Student: The target is an ImmA/IrrE family metallo-endopeptidase from Bacillus, possibly just one domain: MIFLIMGDITETVSKLKSRFKSTDPFFIANKLGIITIHEDLGNTLGYYSKHFRTKFIHINEKVSEKSSFFVCAHELGHIPFHKLKYF

The starting design is a 72-residue minibinder: MTELEKLLEKAQTLSDEAVRSDSAIDFPALERIVEEVKKVVETSGEEEAVSEEDKENFVGNIFAALFGKDNQ

The predicted pose of the binder on its target:
């Protein structure tokens, strides 16, 4: 059930921050082997893609640096929770 | 539009407004929406009417809000 409680998501985020000793979603993505790409995406803020065995997070280059952290973290949330739990 | 769909739209609006205004998301407002979503899911079958994309966006926005909470 993907609408499970705020507590489960909080725990997952906390474990990621603790494991990688960082609150920076770009740093964590890099440690997970996810490539981040800044490019012109028009009206789209960001998206997640997978090509072969490599995962990519695409961030619209027009988003401010501050907001890009939110967008990157949002795309990290598209990784299945069970896979995030392995980290 | 179902009550669940309205709640998910409200949560998406909070996230969109935070990005548009380059500001922190209103976390207390998001928490209230999450609690209402939980109640609706527990008391109705509306979850089946919501697309997987909308469910993933909701989870992603909560995930992002929690990442940013440490900057408070």
């Amino acid at each position: 059930m993907i609408f499970l409680i705020m507590g489960d998501i909080t725990e997952t985020v906390s474990k990621l921050k603790s494991r990688f000793k960082s609150t920076d979603p770009f740093f964590i993505a890099n440690k997970l082997g996810i490539i981040t790409i800044h490019e012109d995406l028009g009206n789209t803020l960001g998206y997640y893609s997978k090509h072969f065995r490599t995962k990519f997070i695409h961030i619209n280059e027009k988003v401010s640096e501050k907001s890009s952290f939110f967008v990157c973290a949002h795309e990290l949330g598209h990784i299945p929770f069970h896979k995030l739990k392995y980290f | 539009m179902t009550e669940l769909e309205k709640l998910l739209e409200k949560a998406q609006t909070l996230s969109d407004e935070a990005v548009r205004s380059d500001s922190a998301i209103d976390f207390p407002a998001l928490e209230r929406i999450v609690e209402e979503v939980k109640k609706v899911v527990e008391t109705s079958g509306e979850e089946e009417a919501v697309s997987e994309e909308d469910k993933e966006n909701f989870v992603g926005n909560i995930f992002a809000a929690l990442f940013g909470k440490d900057n408070q």

How does it sit?

Tutor: Every structure and binding effect here is computed rather than measured. The binder's third helix lays Ile62, Phe63, Leu66 and Phe67 across a hydrophobic target surface that includes Met6, Ile9, Val13 and Leu76. Its first two helices reach target Phe3, Met6 and Phe70, and its Asp22 hydrogen-bonds to target Ser64 and Ser67.

Student: Does Ile25Asn+Phe58Lys+Ile62Gln in the binder compromise binding?

Tutor: Yes, severely, by prediction, so the starting design stays. The original side chains cover target Phe70, Phe3, Met6 and Ile9. Polar replacements probably suit these greasy partners poorly, but the mutant has no reliable modelled placement.

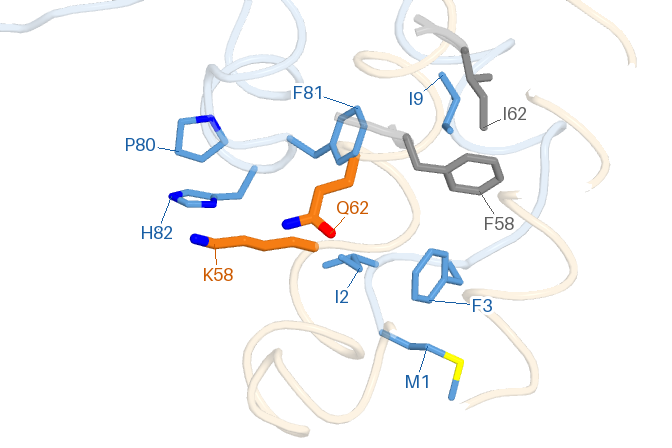
Ile62Gln and Phe58Lys overlaid on the earlier pose near target Phe3 and Ile9, with old side chains gray, new ones orange and target residues blue. Dashes in these pictures mark polar contacts in a single prediction; the discussion ignores those that don't recur across predictions.

Student: I'm thinking about Ile62Tyr+Gly68Leu. Worth it?

Tutor: Probably, yes. A gain in binding is predicted, and both substitutions carry forward. Gly68 has no steady partner, whereas Leu68 reaches target Pro25, Phe70 and Ala73. Tyr62 keeps target Ile9 but leaves Met6, which binder Val37, Lys38 and Phe58 pick up. Leucine plausibly fills vacant space, though neither substitution is tested alone.

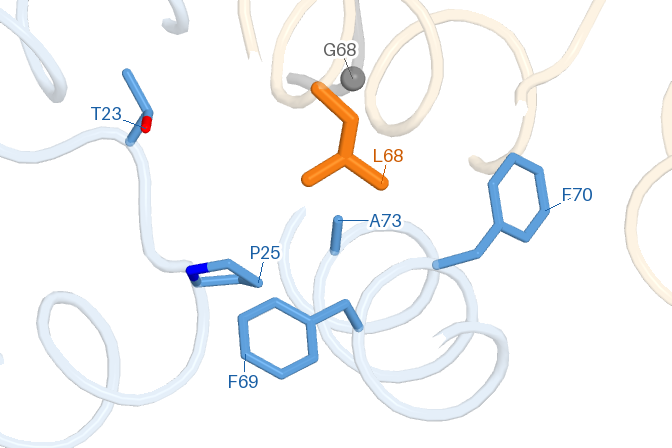
Gly68Leu near target Pro25, Phe70 and Ala73.

Student: If Glu9Asn were the only difference from the best design so far, would binding remain the same?

Tutor: Yes, it is expected to stay about level, and the substitution is dropped. Neither side chain at this first-helix position steadily contacts the target.

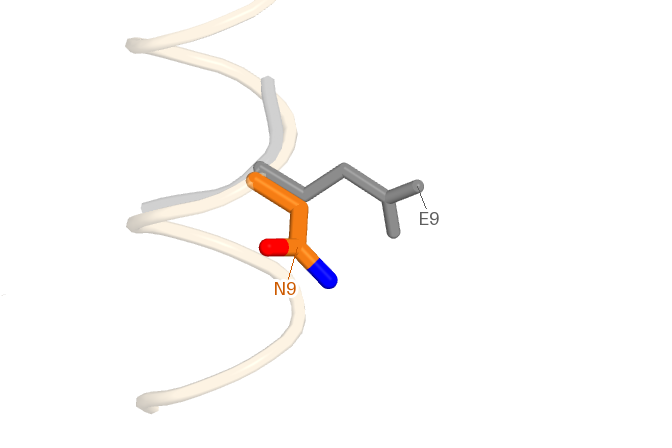
Glu9Asn, with no target residue close enough to draw.

Student: Choose one label for Glu47Ile: beneficial, detrimental, or neutral.

Tutor: Neutral, as predicted, so Glu47 stays. This loop glutamate hydrogen-bonds to the backbone of target Met1 and Ile2. Isoleucine loses those contacts, suggesting they contribute little.

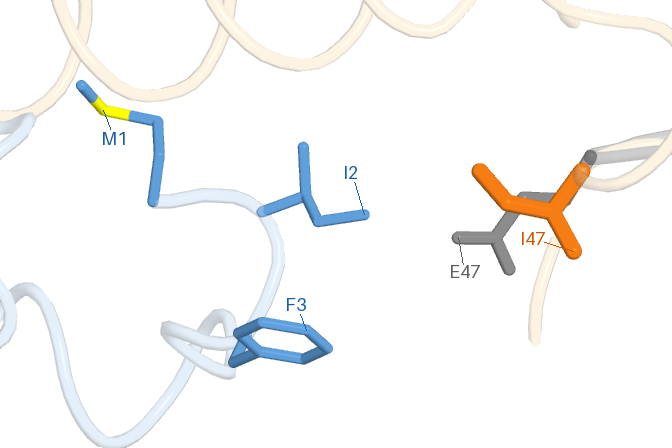
Glu47Ile near target Met1, Ile2 and Phe3.

Student: Does Phe67Leu compromise binding relative to the best design so far?

Tutor: No, it's a predicted improvement, and it is kept. Leucine retains target Val13, Lys17, Thr23, Pro25 and Ile28, while giving up Leu16, Ala73 and a backbone hydrogen bond to Lys17. Binder Ile25 gains contact with target Phe70. The smaller side chain may let the binder settle more comfortably.

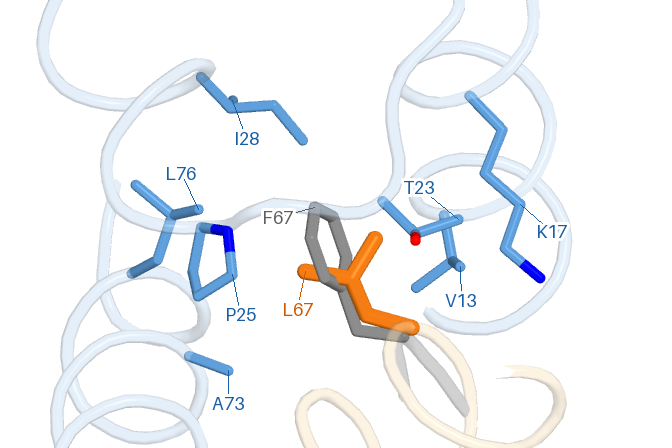
Phe67Leu among target Val13, Lys17, Pro25 and Ile28.

Student: Is Ser23Thr+Val41Ala+Lys69Arg worth making?

Tutor: Not for binding; little change is expected, and none is kept. Before and after, binder positions 23 and 69 only graze target Lys66 and Lys17, respectively. In the second helix, Ala41 still meets target Phe3.

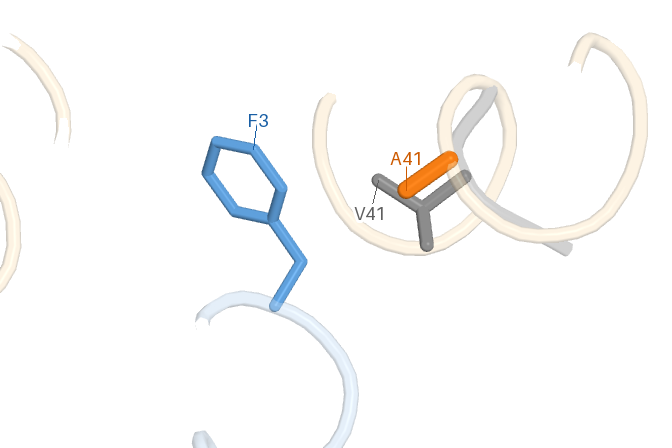
Val41Ala beside target Phe3.

Student: With Leu4Met+Val41Met as the only difference, would binding remain the same?

Tutor: Yes, roughly, in the prediction, so neither is adopted. Binder position 4 has no lasting target contact either way. The longer Met41 touches target Ile2 as well as Phe3, without apparent benefit.

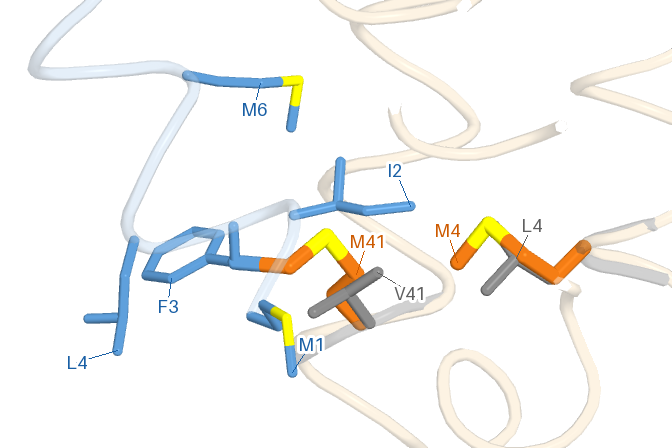
Val41Met and Leu4Met, with target Met1, Ile2 and Phe3.

Student: Is Val41Phe+Leu68Trp beneficial, detrimental, or neutral?

Tutor: Detrimental, with a large predicted loss, so it is discarded. Leu68 touches target Pro25, Phe69, Phe70 and Ala73, of which tryptophan keeps only Phe69. Phe41 trades target Phe3 for Met1, and binder Ile25 and Asn61 lose target Phe70. Either larger side chain could be disturbing the fit.

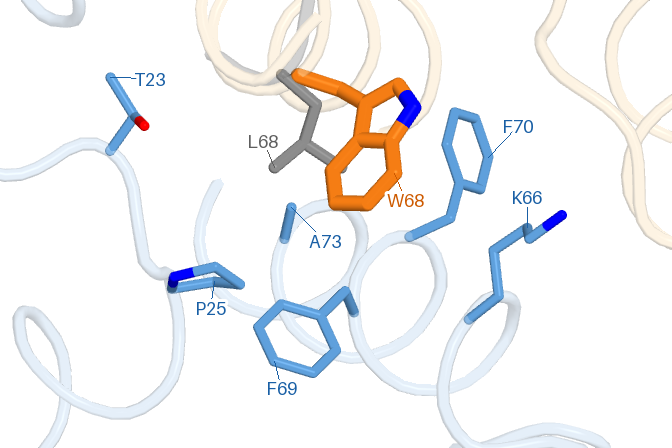
Leu68Trp near target Pro25, Phe69, Phe70 and Ala73.

Student: Does Asn57Asp compromise binding?

Tutor: No, it is predicted to match the best design so far, which stays. This third-helix position only brushes target His74 with either residue, so the added charge probably has little to act on.

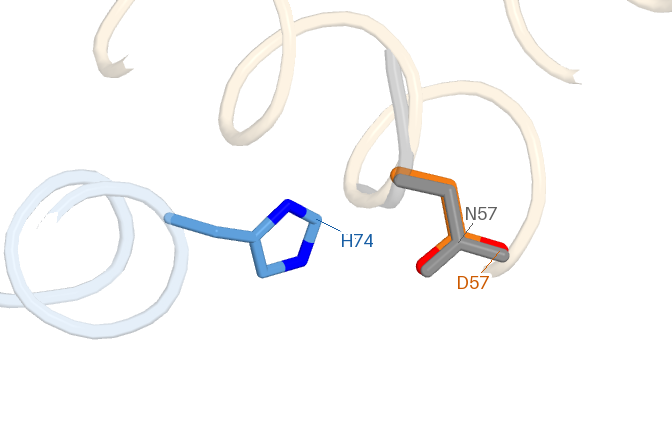
Asn57Asp near target His74.

Student: I'm considering Gly60Tyr+Phe63His+Leu68Trp. Worth it?

Tutor: Probably not; binding is predicted to fall sharply, and the mutant is dropped. Tyr60 lies against target His74, Gly77 and His78, where glycine offers little. His63 hydrogen-bonds to the backbone of target Ala73 but loses target Leu16, Gly77 and Phe81. Trp68 again keeps only target Phe69. A polar ring in a hydrophobic site and excess bulk are both plausible causes.

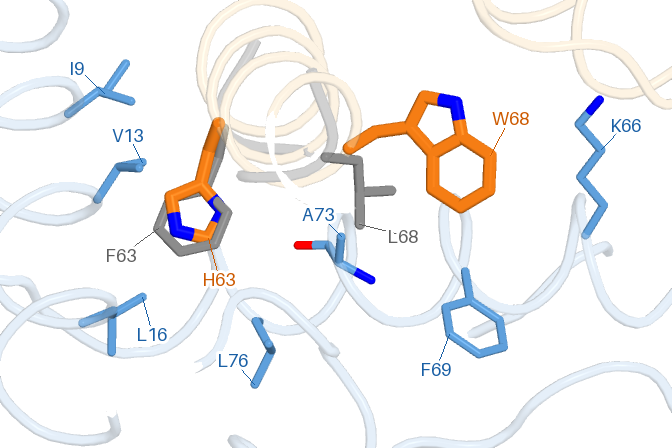
Phe63His and Leu68Trp, with target Val13, Phe69, Ala73 and Leu76.

Student: If Asp22Arg+Leu68Val were the only difference, would binding hold steady?

Tutor: No, it is predicted to decrease, so neither carries forward. Arg22 touches target Ser64 but loses aspartate's hydrogen bonds to both serines. The shorter Val68 reaches only target Pro25. Either loss could matter.

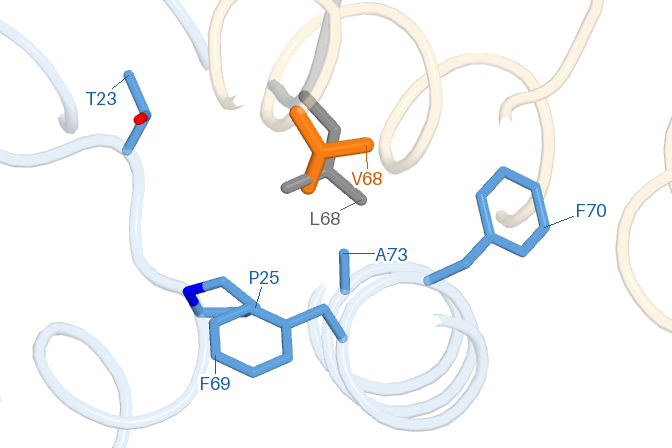
Leu68Val near target Pro25, Phe70 and Ala73.

Student: Which label fits Val59Ala+Ala64Gly+Leu67Met: beneficial, detrimental, or neutral?

Tutor: Neutral, by prediction, and it is not kept. Ala59 retreats from target Ile5 and Ile9, and Gly64 only skims target Phe70, Ala73 and His74. Met67 loses target Pro25 but adds Leu16, Ala73 and a backbone hydrogen bond to Lys17. Gains and losses may cancel.

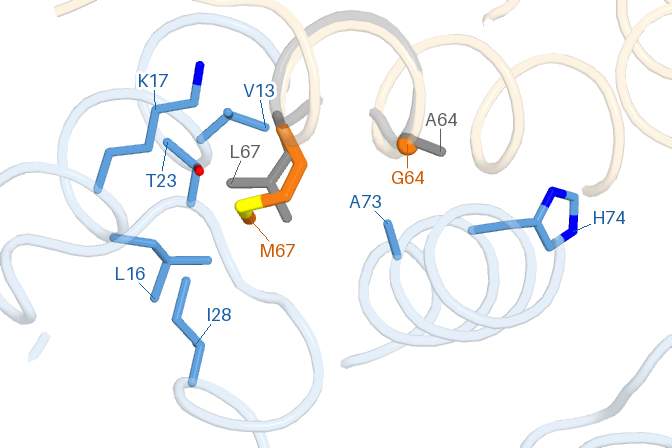
Leu67Met and Ala64Gly, with target Leu16, Lys17, Ala73 and His74.

Student: Does Glu5Ala compromise binding?

Tutor: No, predicted binding is about equal, and Glu5 stays. Neither residue at this first-helix site holds a contact with the target.

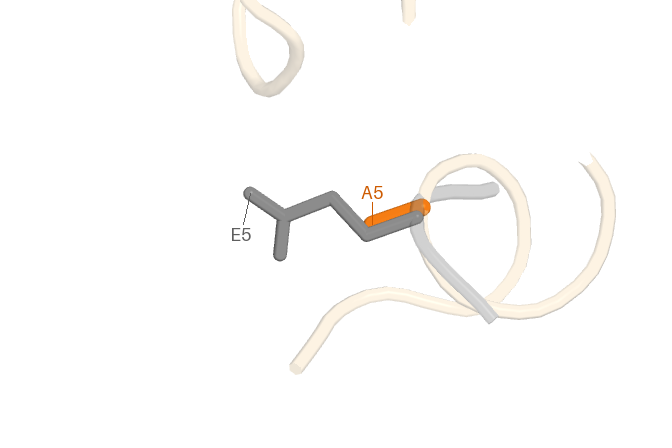
Glu5Ala, with no target residue near enough to show.

Student: Would Val37Trp+Glu47Tyr+Ala65Asn be worthwhile?

Tutor: Probably not; a steep fall in binding is predicted, so it is set aside. Trp37 loses valine's contact with target Met6. Tyr47 touches target Ile2 and Ile5 without glutamate's hydrogen bond, and Asn65 loses a faint contact with target Phe70. Binder Ser15 also leaves that ring while binder Phe27 and Leu30 meet it, suggesting a broader shift that no single substitution can be blamed for.

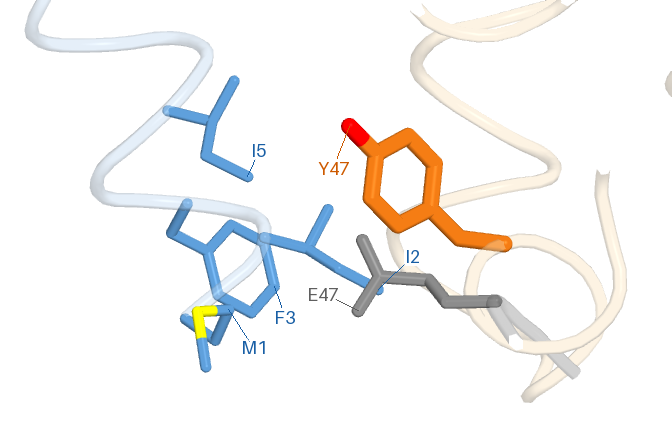
Glu47Tyr near target Met1, Ile2 and Ile5.

Student: If Phe63Val were the only difference, would binding remain the same?

Tutor: No, it is expected to decrease, so Phe63 stays. Valine keeps target Val13, Gly77 and Phe81 but loses Ile9, Leu16 and Leu76. Both side chains are hydrophobic, so the ring's reach probably matters.

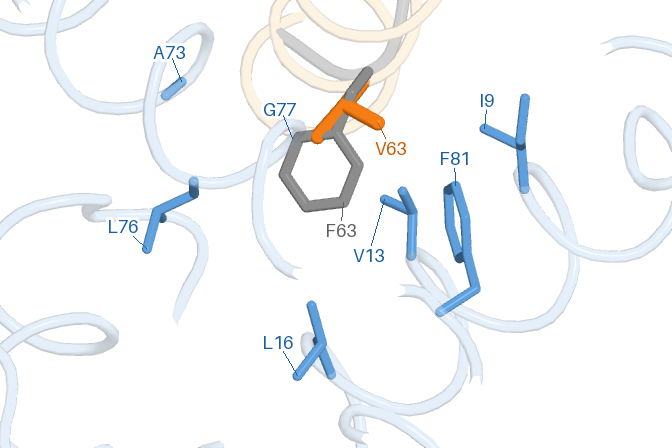
Phe63Val among target Ile9, Val13, Leu16, Leu76 and Phe81.

Student: Choose a label for Glu56Gln+Ala65Phe+Asn71Arg: beneficial, detrimental, or neutral.

Tutor: Beneficial, in the prediction, and all three are kept. Arg71 preserves a hydrogen bond to target Thr23 and rests its longer side chain against target Thr23 and Phe69. Gln56 retains the backbone hydrogen bond to target His78, and Phe65, like alanine, only grazes target Phe70. Elsewhere, binder Val19 gains target Val63 and Val71, and binder Arg20 hydrogen-bonds to the backbone of target Asn43. The credit cannot be assigned to any one substitution.

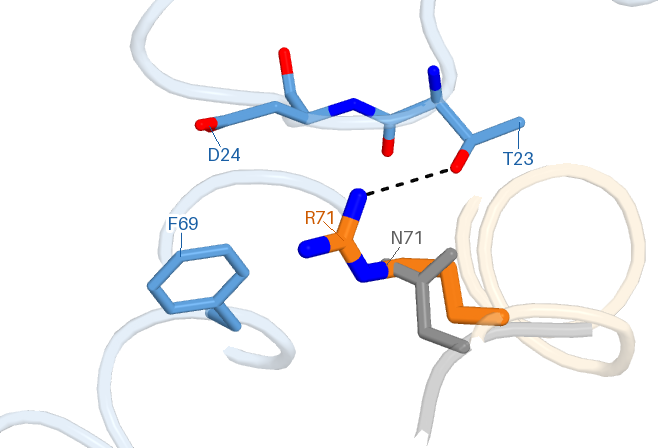
Asn71Arg near target Thr23, Asp24 and Phe69.

Student: Which design is best overall?

Tutor: The one carrying Glu56Gln+Ile62Tyr+Ala65Phe+Phe67Leu+Gly68Leu+Asn71Arg: MTELEKLLEKAQTLSDEAVRSDSAIDFPALERIVEEVKKVVETSGEEEAVSEEDKQNFVGNYFAFLLLKDRQ

It is predicted to bind far better than the start, with a confidently modelled interface.

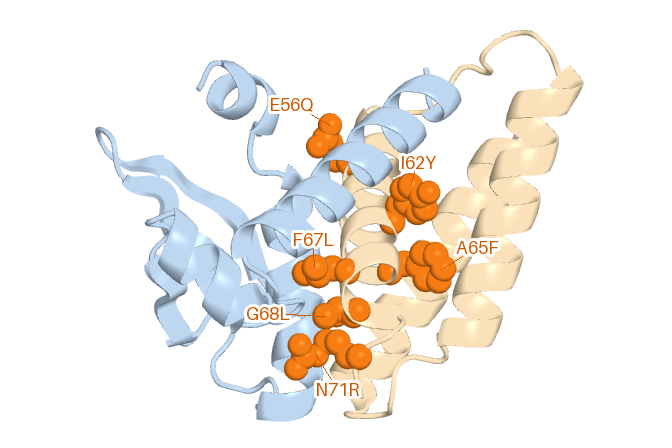
The final complex, with the target pale blue, the binder pale orange and side chains that differ from the start as orange spheres.

Student: What does this target want from a binder?

Tutor: The predictions favor a third helix with well-sized hydrophobic side chains. The clearest evidence supports Phe63, spanning target Ile9, Leu16 and Leu76, and leucine over phenylalanine at binder position 67. Combined substitutions support Leu68 against target Pro25, Phe70 and Ala73, Tyr62 beside target Ile9, Arg71 by target Thr23, and Asp22 accepting hydrogen bonds from the target's serines.

They disfavor mutants that make binder positions 25, 58 and 62 polar together, or that include histidine or valine at 63, tryptophan or valine at 68, or tryptophan at 37. Of those, only Phe63Val is tested alone. Peripheral substitutions at binder positions 5, 9 and 57 make little predicted difference.